Client: My target is a DUF4286 family protein from Flavobacteriales, possibly just one domain of it, and my binder is a nanobody.

The target sequence is: MAILSITFHTEEHKINDWNSFLEEELLEIIKNFSRKYIISEVESEMLSEGKNTNVLLFFDNQSDRIYFLENELPHISNKIFDKFSESVLIFNTFLNKIESNI

The starting binder is: QVQLVESGGGPVEAGGSLRLSCAASGRTEYIMQMAWFRQAPGKEREFLSVLFWYAGRRSIADSVKGRFTMSRDPAKITVYLQMNGLKPEDTAVYYCAAIENVFLLHPLPARFYRDWGQGTQVTVSS

Co-folded model of the target and the binder:
């Protein structure tokens, strides 16, 4: 099982617009991927400003994760950039499952 | 912790060509963008070209469009800058840079690039 951790960092002045975008557009996009996911608001101890939203996407293998990066994430990135420019940044981390009880 | 190593710089006469290379090593799977910048004496770093690694798209600055071409070798984590029709004003240190983890399909200012090579000098004589 391969995992993609996507963190959307939103600057303070765009948090309200981001929350609307998340509720109205991004959640629907993520639901339509037909993949297991977890969407979370990140609790930040070290940030003085802004908000982080995390999405974990679960893939059967690394090839499916690469396909997502090549073919699906670019469309999401463009939609976010059109609305937020540099006020929302998209951070990716590749994770591979070692163990889980859920 | 990506390491970037540029090569291919040197002296060249006006109208000539050079091909710069940048080889990446370390945790290269996290590279989202690789870019070329240059810095002439007394000037800020100038964006030249970027490759969006996973999307396979490229962008090039208007100032060098038609003369410079960026490409990659996917079998090696290596990007190239083919520079044709070189002019004395192209004299600069050329830098390879990378963004890890940030997925944007638009050119970004130099401050977003965390990984930088040491640079390679290109000197164009008239």
């Amino acid at each position: 099982m391969a995992i993609l951790s996507i963190t959307f960092h939103t600057e303070e002045h765009k948090i309200n617009d981001w929350n609307s975008f998340l509720e109205e557009e991004l959640l629907e996009i993520i639901k339509n991927f037909s993949r297991k996911y977890i969407i979370s608001e990140v609790e930040s101890e070290m940030l003085s400003e802004g908000k982080n939203t995390n999405v974990l996407l679960f893939f059967d293998n690394q090839s499916d994760r690469i396909y997502f990066l090549e073919n699906e994430l670019p469309h999401i990135s463009n939609k976010i950039f059109d609305k937020f420019s540099e006020s929302v940044l998209i951070f990716n981390t590749f994770l591979n499952k070692i163990e889980s009880n859920i | 912790q990506v390491q970037l190593v540029e090569s291919g710089g040197g002296p060249v006469e006006a109208g000539g060509s050079l091909r710069l290379s940048c080889a990446a090593s370390g945790r290269t799977e996290y590279i989202m963008q690789m870019a070329w910048f240059r810095q002439a004496p007394g000037k800020e770093r100038e964006f030249l070209s970027v490759l969006f690694w996973y999307a396979g798209r490229r962008s090039i600055a208007d100032s060098v469009k038609g003369r410079f071409t960026m490409s990659r070798d996917p079998a090696k984590i290596t990007v190239y800058l083919q520079m044709n029709g070189l002019k004395p004003e192209d004299t600069a240190v050329y830098y390879c840079a990378a963004i890890e983890n940030v997925f944007l399909l638009h050119p970004l200012p130099a401050r977003f690039y965390r990984d930088w090579g040491q640079g390679t000098q290109v000197t164009v004589s008239s």

Where do they meet?

Consultant: The site combines a helical stretch of the target, from I66 to F81, with the strand from L89 to F94 and the loop residue E86. The binder's CDR3 lies against both helix and strand, CDR1 covers target F94, and CDR2 meets target I66, L69 and E70. Numbering is sequential along each chain, without an antibody scheme. Every structure and outcome here is computed, and none has experimental confirmation.

Client: Taking the starting binder as the running best, what does L105P/F112M do to the interaction?

Consultant: It is predicted to loosen it. In CDR3, L105 rests on target P74, while F112 has no stable contact. The variant has no reliable pose. Proline may constrain the loop awkwardly, but either replacement could be responsible.

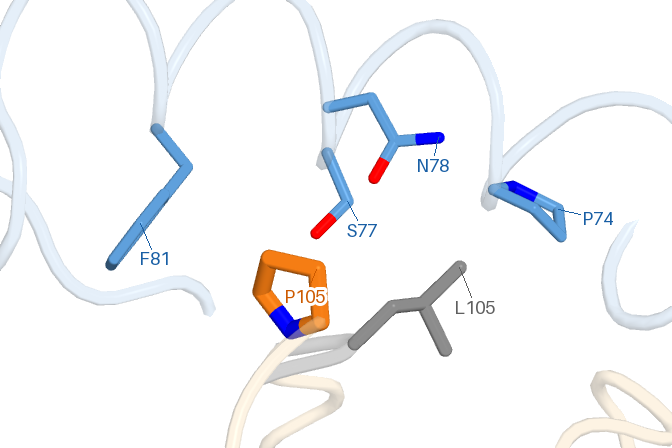
L105P on the earlier design's pose, with the old side chain gray, the new one orange, and target P74, S77, N78 and F81 blue. Throughout, dashed lines are the polar contacts of just the one model drawn; the text counts only contacts that most of the models share.

Client: What happens to affinity with L108Y?

Consultant: Predicted affinity falls. L108 in CDR3 only grazes target E86, yet with tyrosine the binder cannot be placed confidently. So faint a contact does not explain the loss.

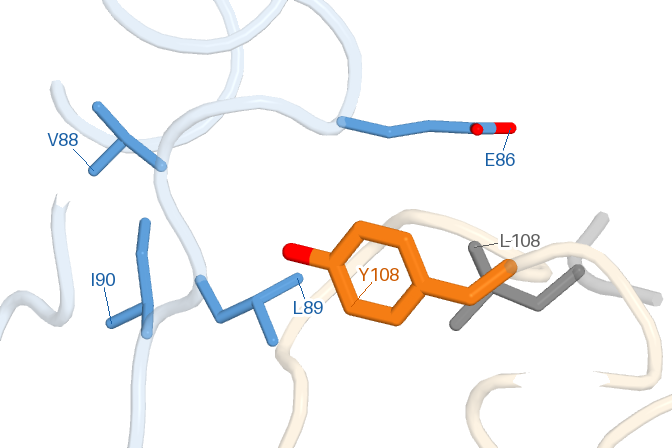
L108Y with target E86, V88, L89 and I90.

Client: Is Y54S/N101T a gain-of-binding candidate?

Consultant: No, it is expected to lose binding. Y54 in CDR2 covers target I66, L69 and E70, and N101 in CDR3 pairs backbone to backbone with target N92. No dependable pose remains. Serine probably leaves the helix uncovered, though threonine could also disturb the pairing.

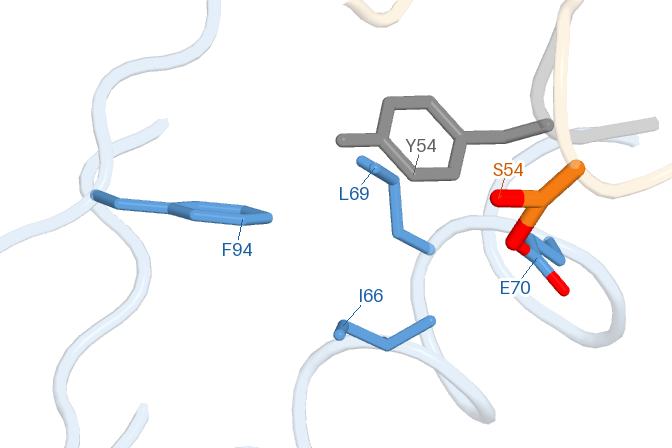
Y54S with target I66, L69, E70 and F94.

Client: Say what N101H does to the interaction.

Consultant: It tightens the modelled interaction greatly and becomes the running best. Histidine keeps the backbone pairing with target N92, adds further hydrogen bonding to it, and leans on target F91. Binder Y30 gains target T93, while binder M32 and V102 lose their packing on F94 and F91. A ring that can also hydrogen bond plausibly suits a strand offering both aromatic surface and backbone partners.

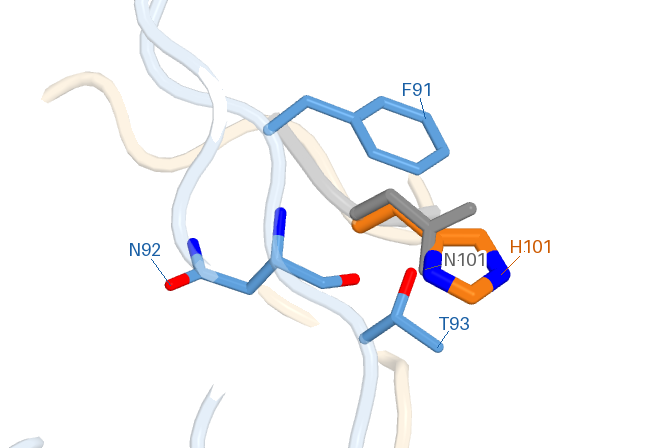
N101H with target F91, N92 and T93.

Client: How does affinity respond to F103W/H106K?

Consultant: Predicted affinity drops sharply. In CDR3, F103 nestles among target L73, P74, S77 and I90 and pairs with the I90 backbone, while H106 lies on target F81. The candidate has no credible pose. Tryptophan may be too bulky, or lysine a poor substitute for a ring.

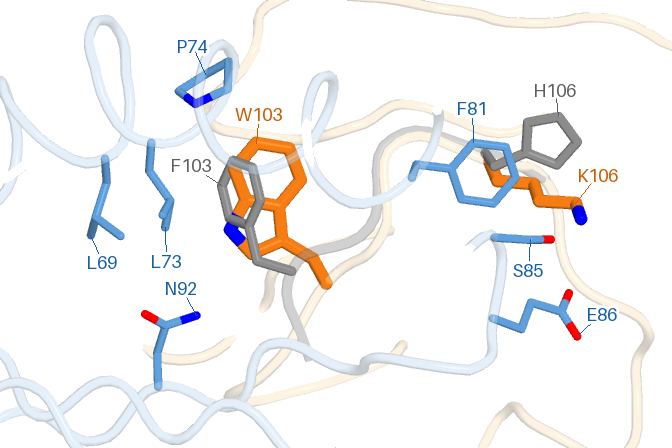
F103W/H106K on the earlier design's pose, with target L73, P74, F81 and neighbors.

Client: Does Y30S/F103V gain binding?

Consultant: No, the predicted loss is large. Y30 in CDR1 lies against target T93 and F94 and hydrogen bonds to the F94 backbone, while F103 bridges helix and strand. With both rings gone, the placement is uncertain. Lost hydrophobic surface is a likely cause, though the shares are unknown.

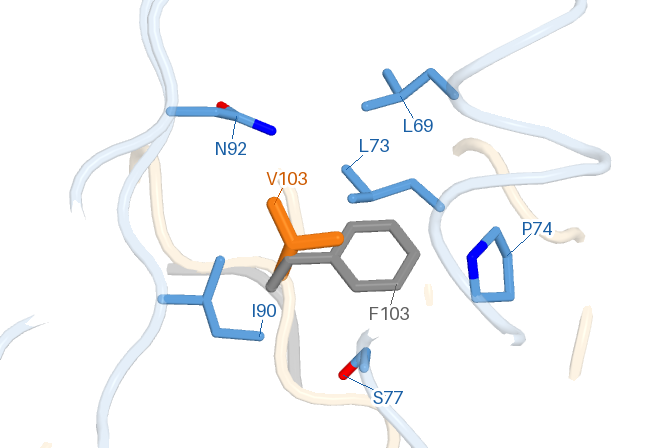
F103V with target L69, L73, P74, S77, I90 and N92.

Client: What does E29W/E100R do to the interaction?

Consultant: It loosens it in the prediction. Tryptophan in CDR1 sits on target F94, as glutamate does, and position 100 in CDR3 has no lasting target contact with either charge. The contacts leave this result unexplained.

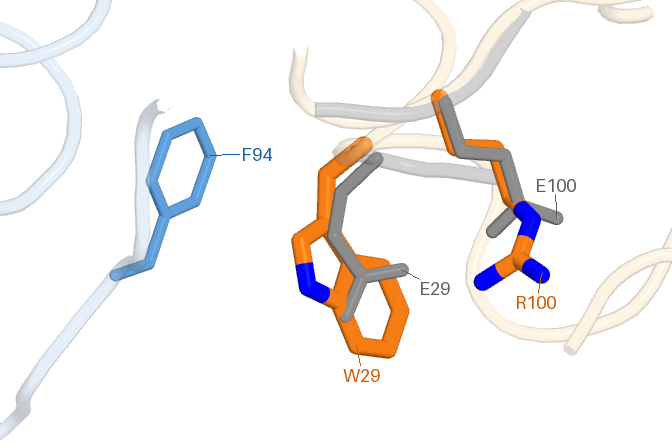
E29W/E100R with target F94.

Client: What happens to affinity with E29W/P107G?

Consultant: Computed affinity falls steeply. E29 touches target F94 and P107 in CDR3 has no regular partner, but the candidate has no trustworthy pose. Trading rigid proline for flexible glycine may unsettle the loop, although that replacement is not isolated.

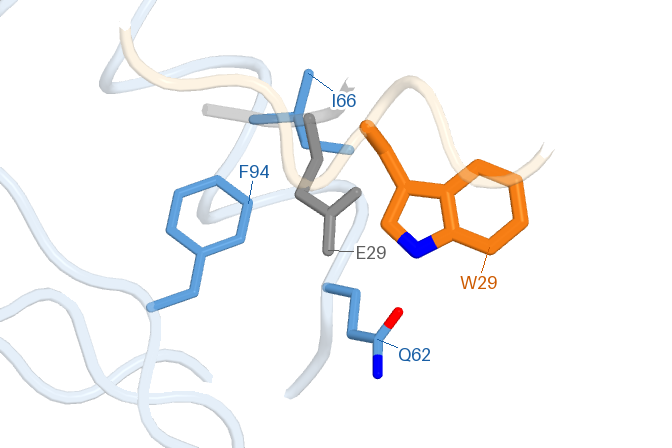
E29W with target Q62, I66 and F94.

Client: Should E29W/L105M count as gaining binding?

Consultant: Yes, it is predicted to gain, and both replacements enter the running best. W29 keeps the contact with target F94, and M105 extends from target P74 to N78, while binder M32 loses a contact with target N92. Flexible methionine may follow the helix better than branched leucine. E29W also appears in losing candidates, so its own contribution is unclear.

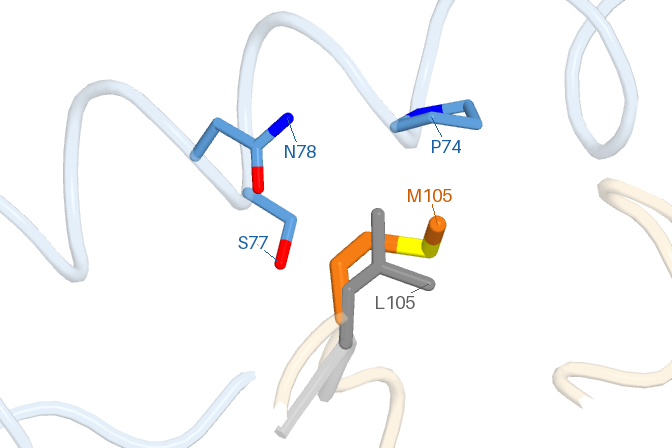
L105M with target P74, S77 and N78.

Client: Say what W29F/A55Y does to the interaction.

Consultant: It is expected to loosen it severely. W29 rests on target F94, and A55 in CDR2 just brushes target E70 and P74. No convincing pose emerges. Tyrosine may crowd the helix, though the smaller ring at 29 could contribute.

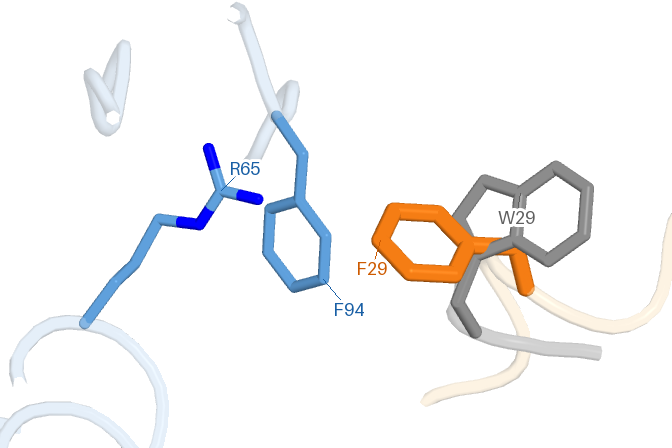
W29F with target R65 and F94.

Client: Where does affinity go with V102L/L104S?

Consultant: Predicted affinity rises, and this becomes the running best. In CDR3, V102 only skims target I90 and F91, whereas leucine settles onto L89 and F91. L104 gives up target F81, with serine just brushing S77, and binder H101 loses its F91 packing and some hydrogen bonding to N92. Leucine's longer reach over the hydrophobic strand may outweigh those losses, but the replacements are not separated.

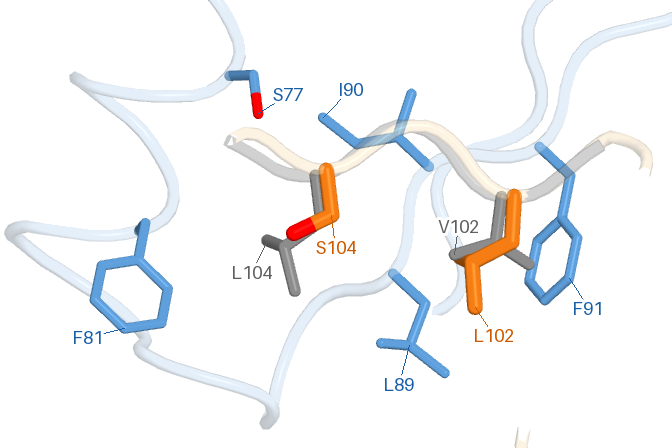
V102L/L104S with target S77, F81, L89, I90 and F91.

Client: Is H101F/F103V a gain-of-binding candidate?

Consultant: No, it loses predicted binding. Both backbone pairings survive, but F101, now against target T93, lacks histidine's side-chain hydrogen bond to the N92 backbone. V103 retains target L73 and I90 but loses P74 and S77; it and binder M32 now touch N92. The missing polar bond and the thinner helix coverage could each matter.

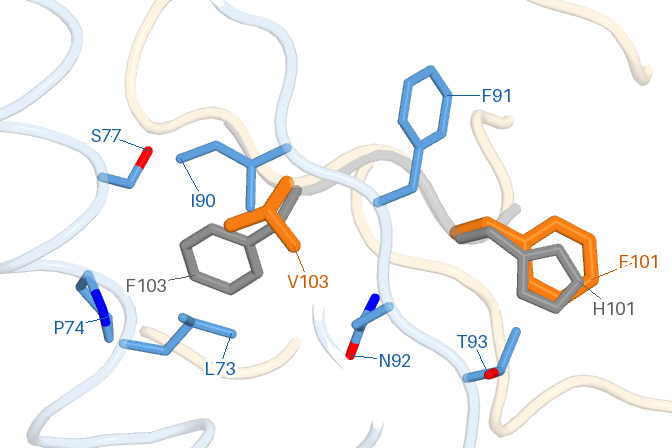
H101F/F103V with target L73, P74, S77, I90 and N92.

Client: What does Y30N do to the interaction?

Consultant: Nothing notable; the modelled interaction holds, and the running best stays. Asparagine gives up tyrosine's packing on target T93 and F94 and its hydrogen bond. Meanwhile binder Y54 reaches target I66 and binder F103 reaches L69, which may compensate. Y30 seems less necessary than its contacts suggest.

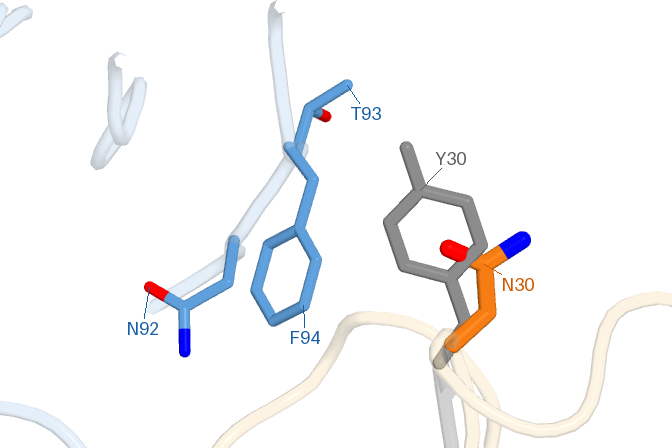
Y30N with target N92, T93 and F94.

Client: What happens to affinity with A55I?

Consultant: Computed affinity falls. Isoleucine presses on target P74, which alanine only grazes, and binder Y54 picks up target I66. Added contact brings no benefit here, perhaps because a branched side chain fits awkwardly so close to the helix.

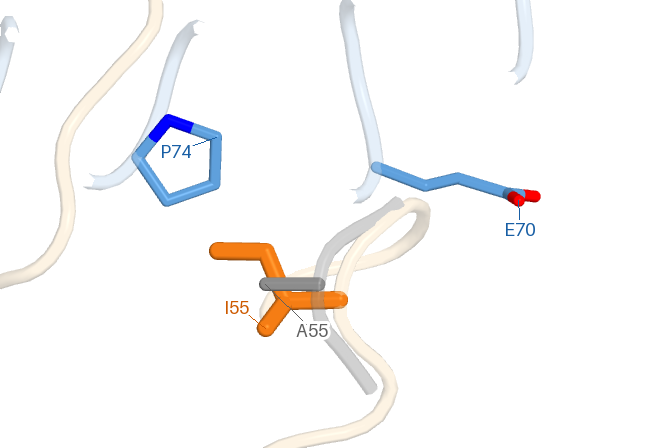
A55I with target E70 and P74.

Client: Does Y30D/Y54D gain binding?

Consultant: No, it is expected to lose a great deal. Y30 covers target T93 and F94, and Y54 covers L69 and E70. With aspartates, the pose is unresolved. A negative charge at 54 would replace hydrophobic packing and face acidic E70, a plausible penalty, though D30 may add its own.

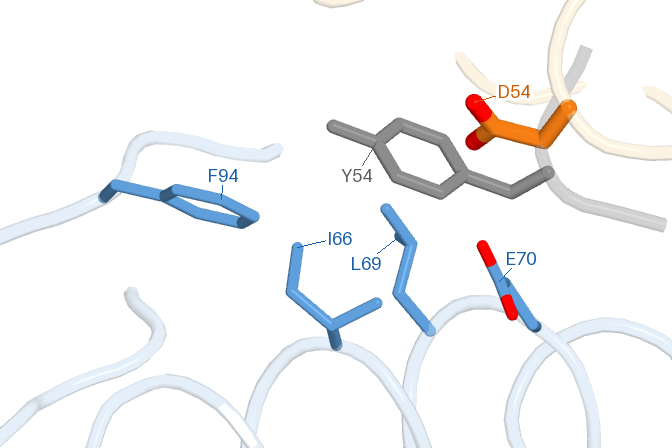
Y54D with target I66, L69, E70 and F94.

Client: Say what H101N/F112S does to the interaction.

Consultant: It loosens the predicted interaction. Asparagine preserves histidine's hydrogen bonds with target N92, and binder Y54 gains target I66. However, F112 lies on target L89 in the running best, and serine loses that contact. This suggests the hydrophobic cover matters, without clearing the replacement at 101.

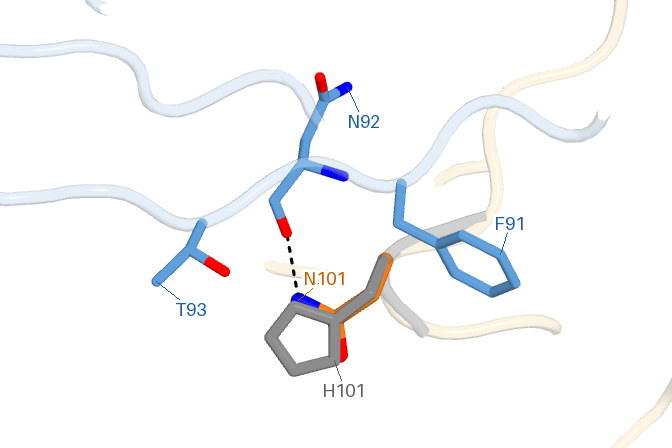
H101N with target F91, N92 and T93.

Client: How does affinity respond to M32Q?

Consultant: Predicted affinity falls. M32 in CDR1 hardly touches target N92 and F94, whereas glutamine hydrogen bonds to N92, and binder Y54 gains target I66. The new bond may not repay the cost of taking a polar group out of water.

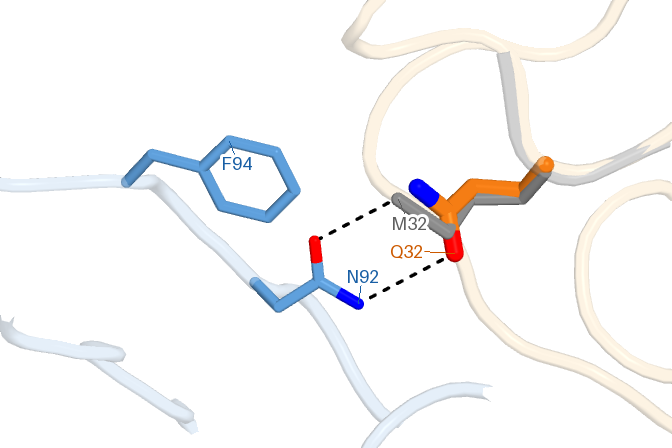
M32Q with target N92 and F94.

Client: Should Y54S/L102Y count as gaining binding?

Consultant: No, predicted binding is far weaker. Y54 rests on target L69 and E70, and L102 on L89 and F91; the candidate has no reliable placement. Serine again removes the ring from the helix, and tyrosine may be too large against the strand. Either could account for it.

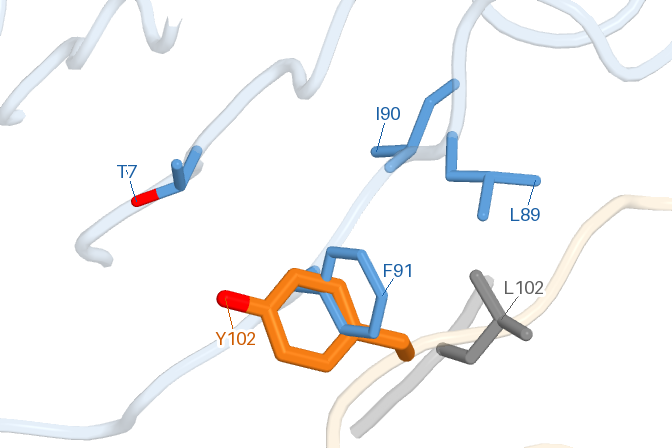
L102Y on the earlier design's pose, with target T7, L89, I90 and F91.

Client: What does M32W do to the interaction?

Consultant: It loosens it in the prediction. Tryptophan reaches target L69, N92 and F94, well beyond methionine's light touch, and binder Y54 gains I66. But binder W29 loses target F94, and binder Y30 loses T93 and its hydrogen bond to F94. The large ring appears to displace its CDR1 neighbors.

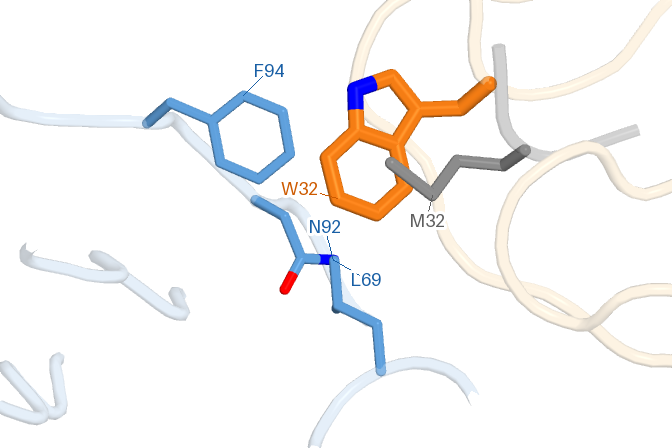
M32W with target L69, N92 and F94.

Client: Which design comes out best overall?

Consultant: The one carrying E29W/N101H/V102L/L104S/L105M. It is predicted to bind far better than the start, with a confidently modelled interface.

Its sequence is: QVQLVESGGGPVEAGGSLRLSCAASGRTWYIMQMAWFRQAPGKEREFLSVLFWYAGRRSIADSVKGRFTMSRDPAKITVYLQMNGLKPEDTAVYYCAAIEHLFSMHPLPARFYRDWGQGTQVTVSS

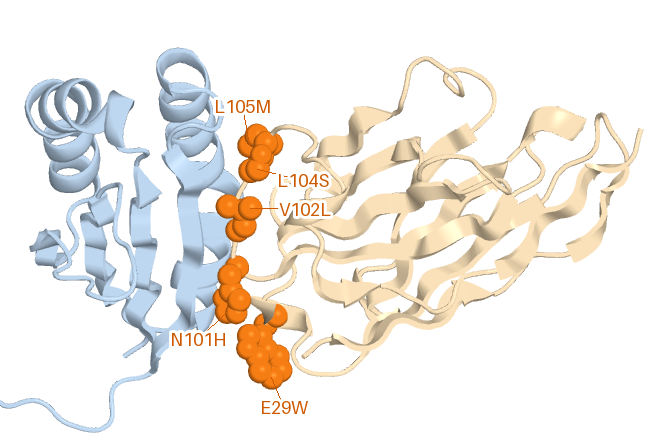
The final complex, with the target pale blue, the binder pale orange, and side chains that differ from the start as orange spheres.

Client: What does this target want from a binder?

Consultant: The predictions favor a CDR3 that pairs with the target strand's backbone and covers the hydrophobic surface beside it. Histidine at binder 101, hydrogen bonding to target N92, has the clearest support. Phenylalanine at 103 pairs with target I90 and reaches L73, P74 and S77. Around that core, the favored design puts leucine at 102 on target L89 and F91, methionine at 105 on P74 and N78, histidine at 106 on F81, and phenylalanine at 112 on L89. Tyrosine at 54 covers target L69 and E70, and tryptophan at 29 covers F94, while position 30 tolerates asparagine.

The predictions disfavor isoleucine at binder 55, tyrosine at 108, and glutamine or tryptophan at 32. On weaker evidence from paired replacements, they also argue against shrinking or charging 54, resizing 103, and adding proline at 105 or removing it at 107. Extra contacts alone do not ensure better predicted binding.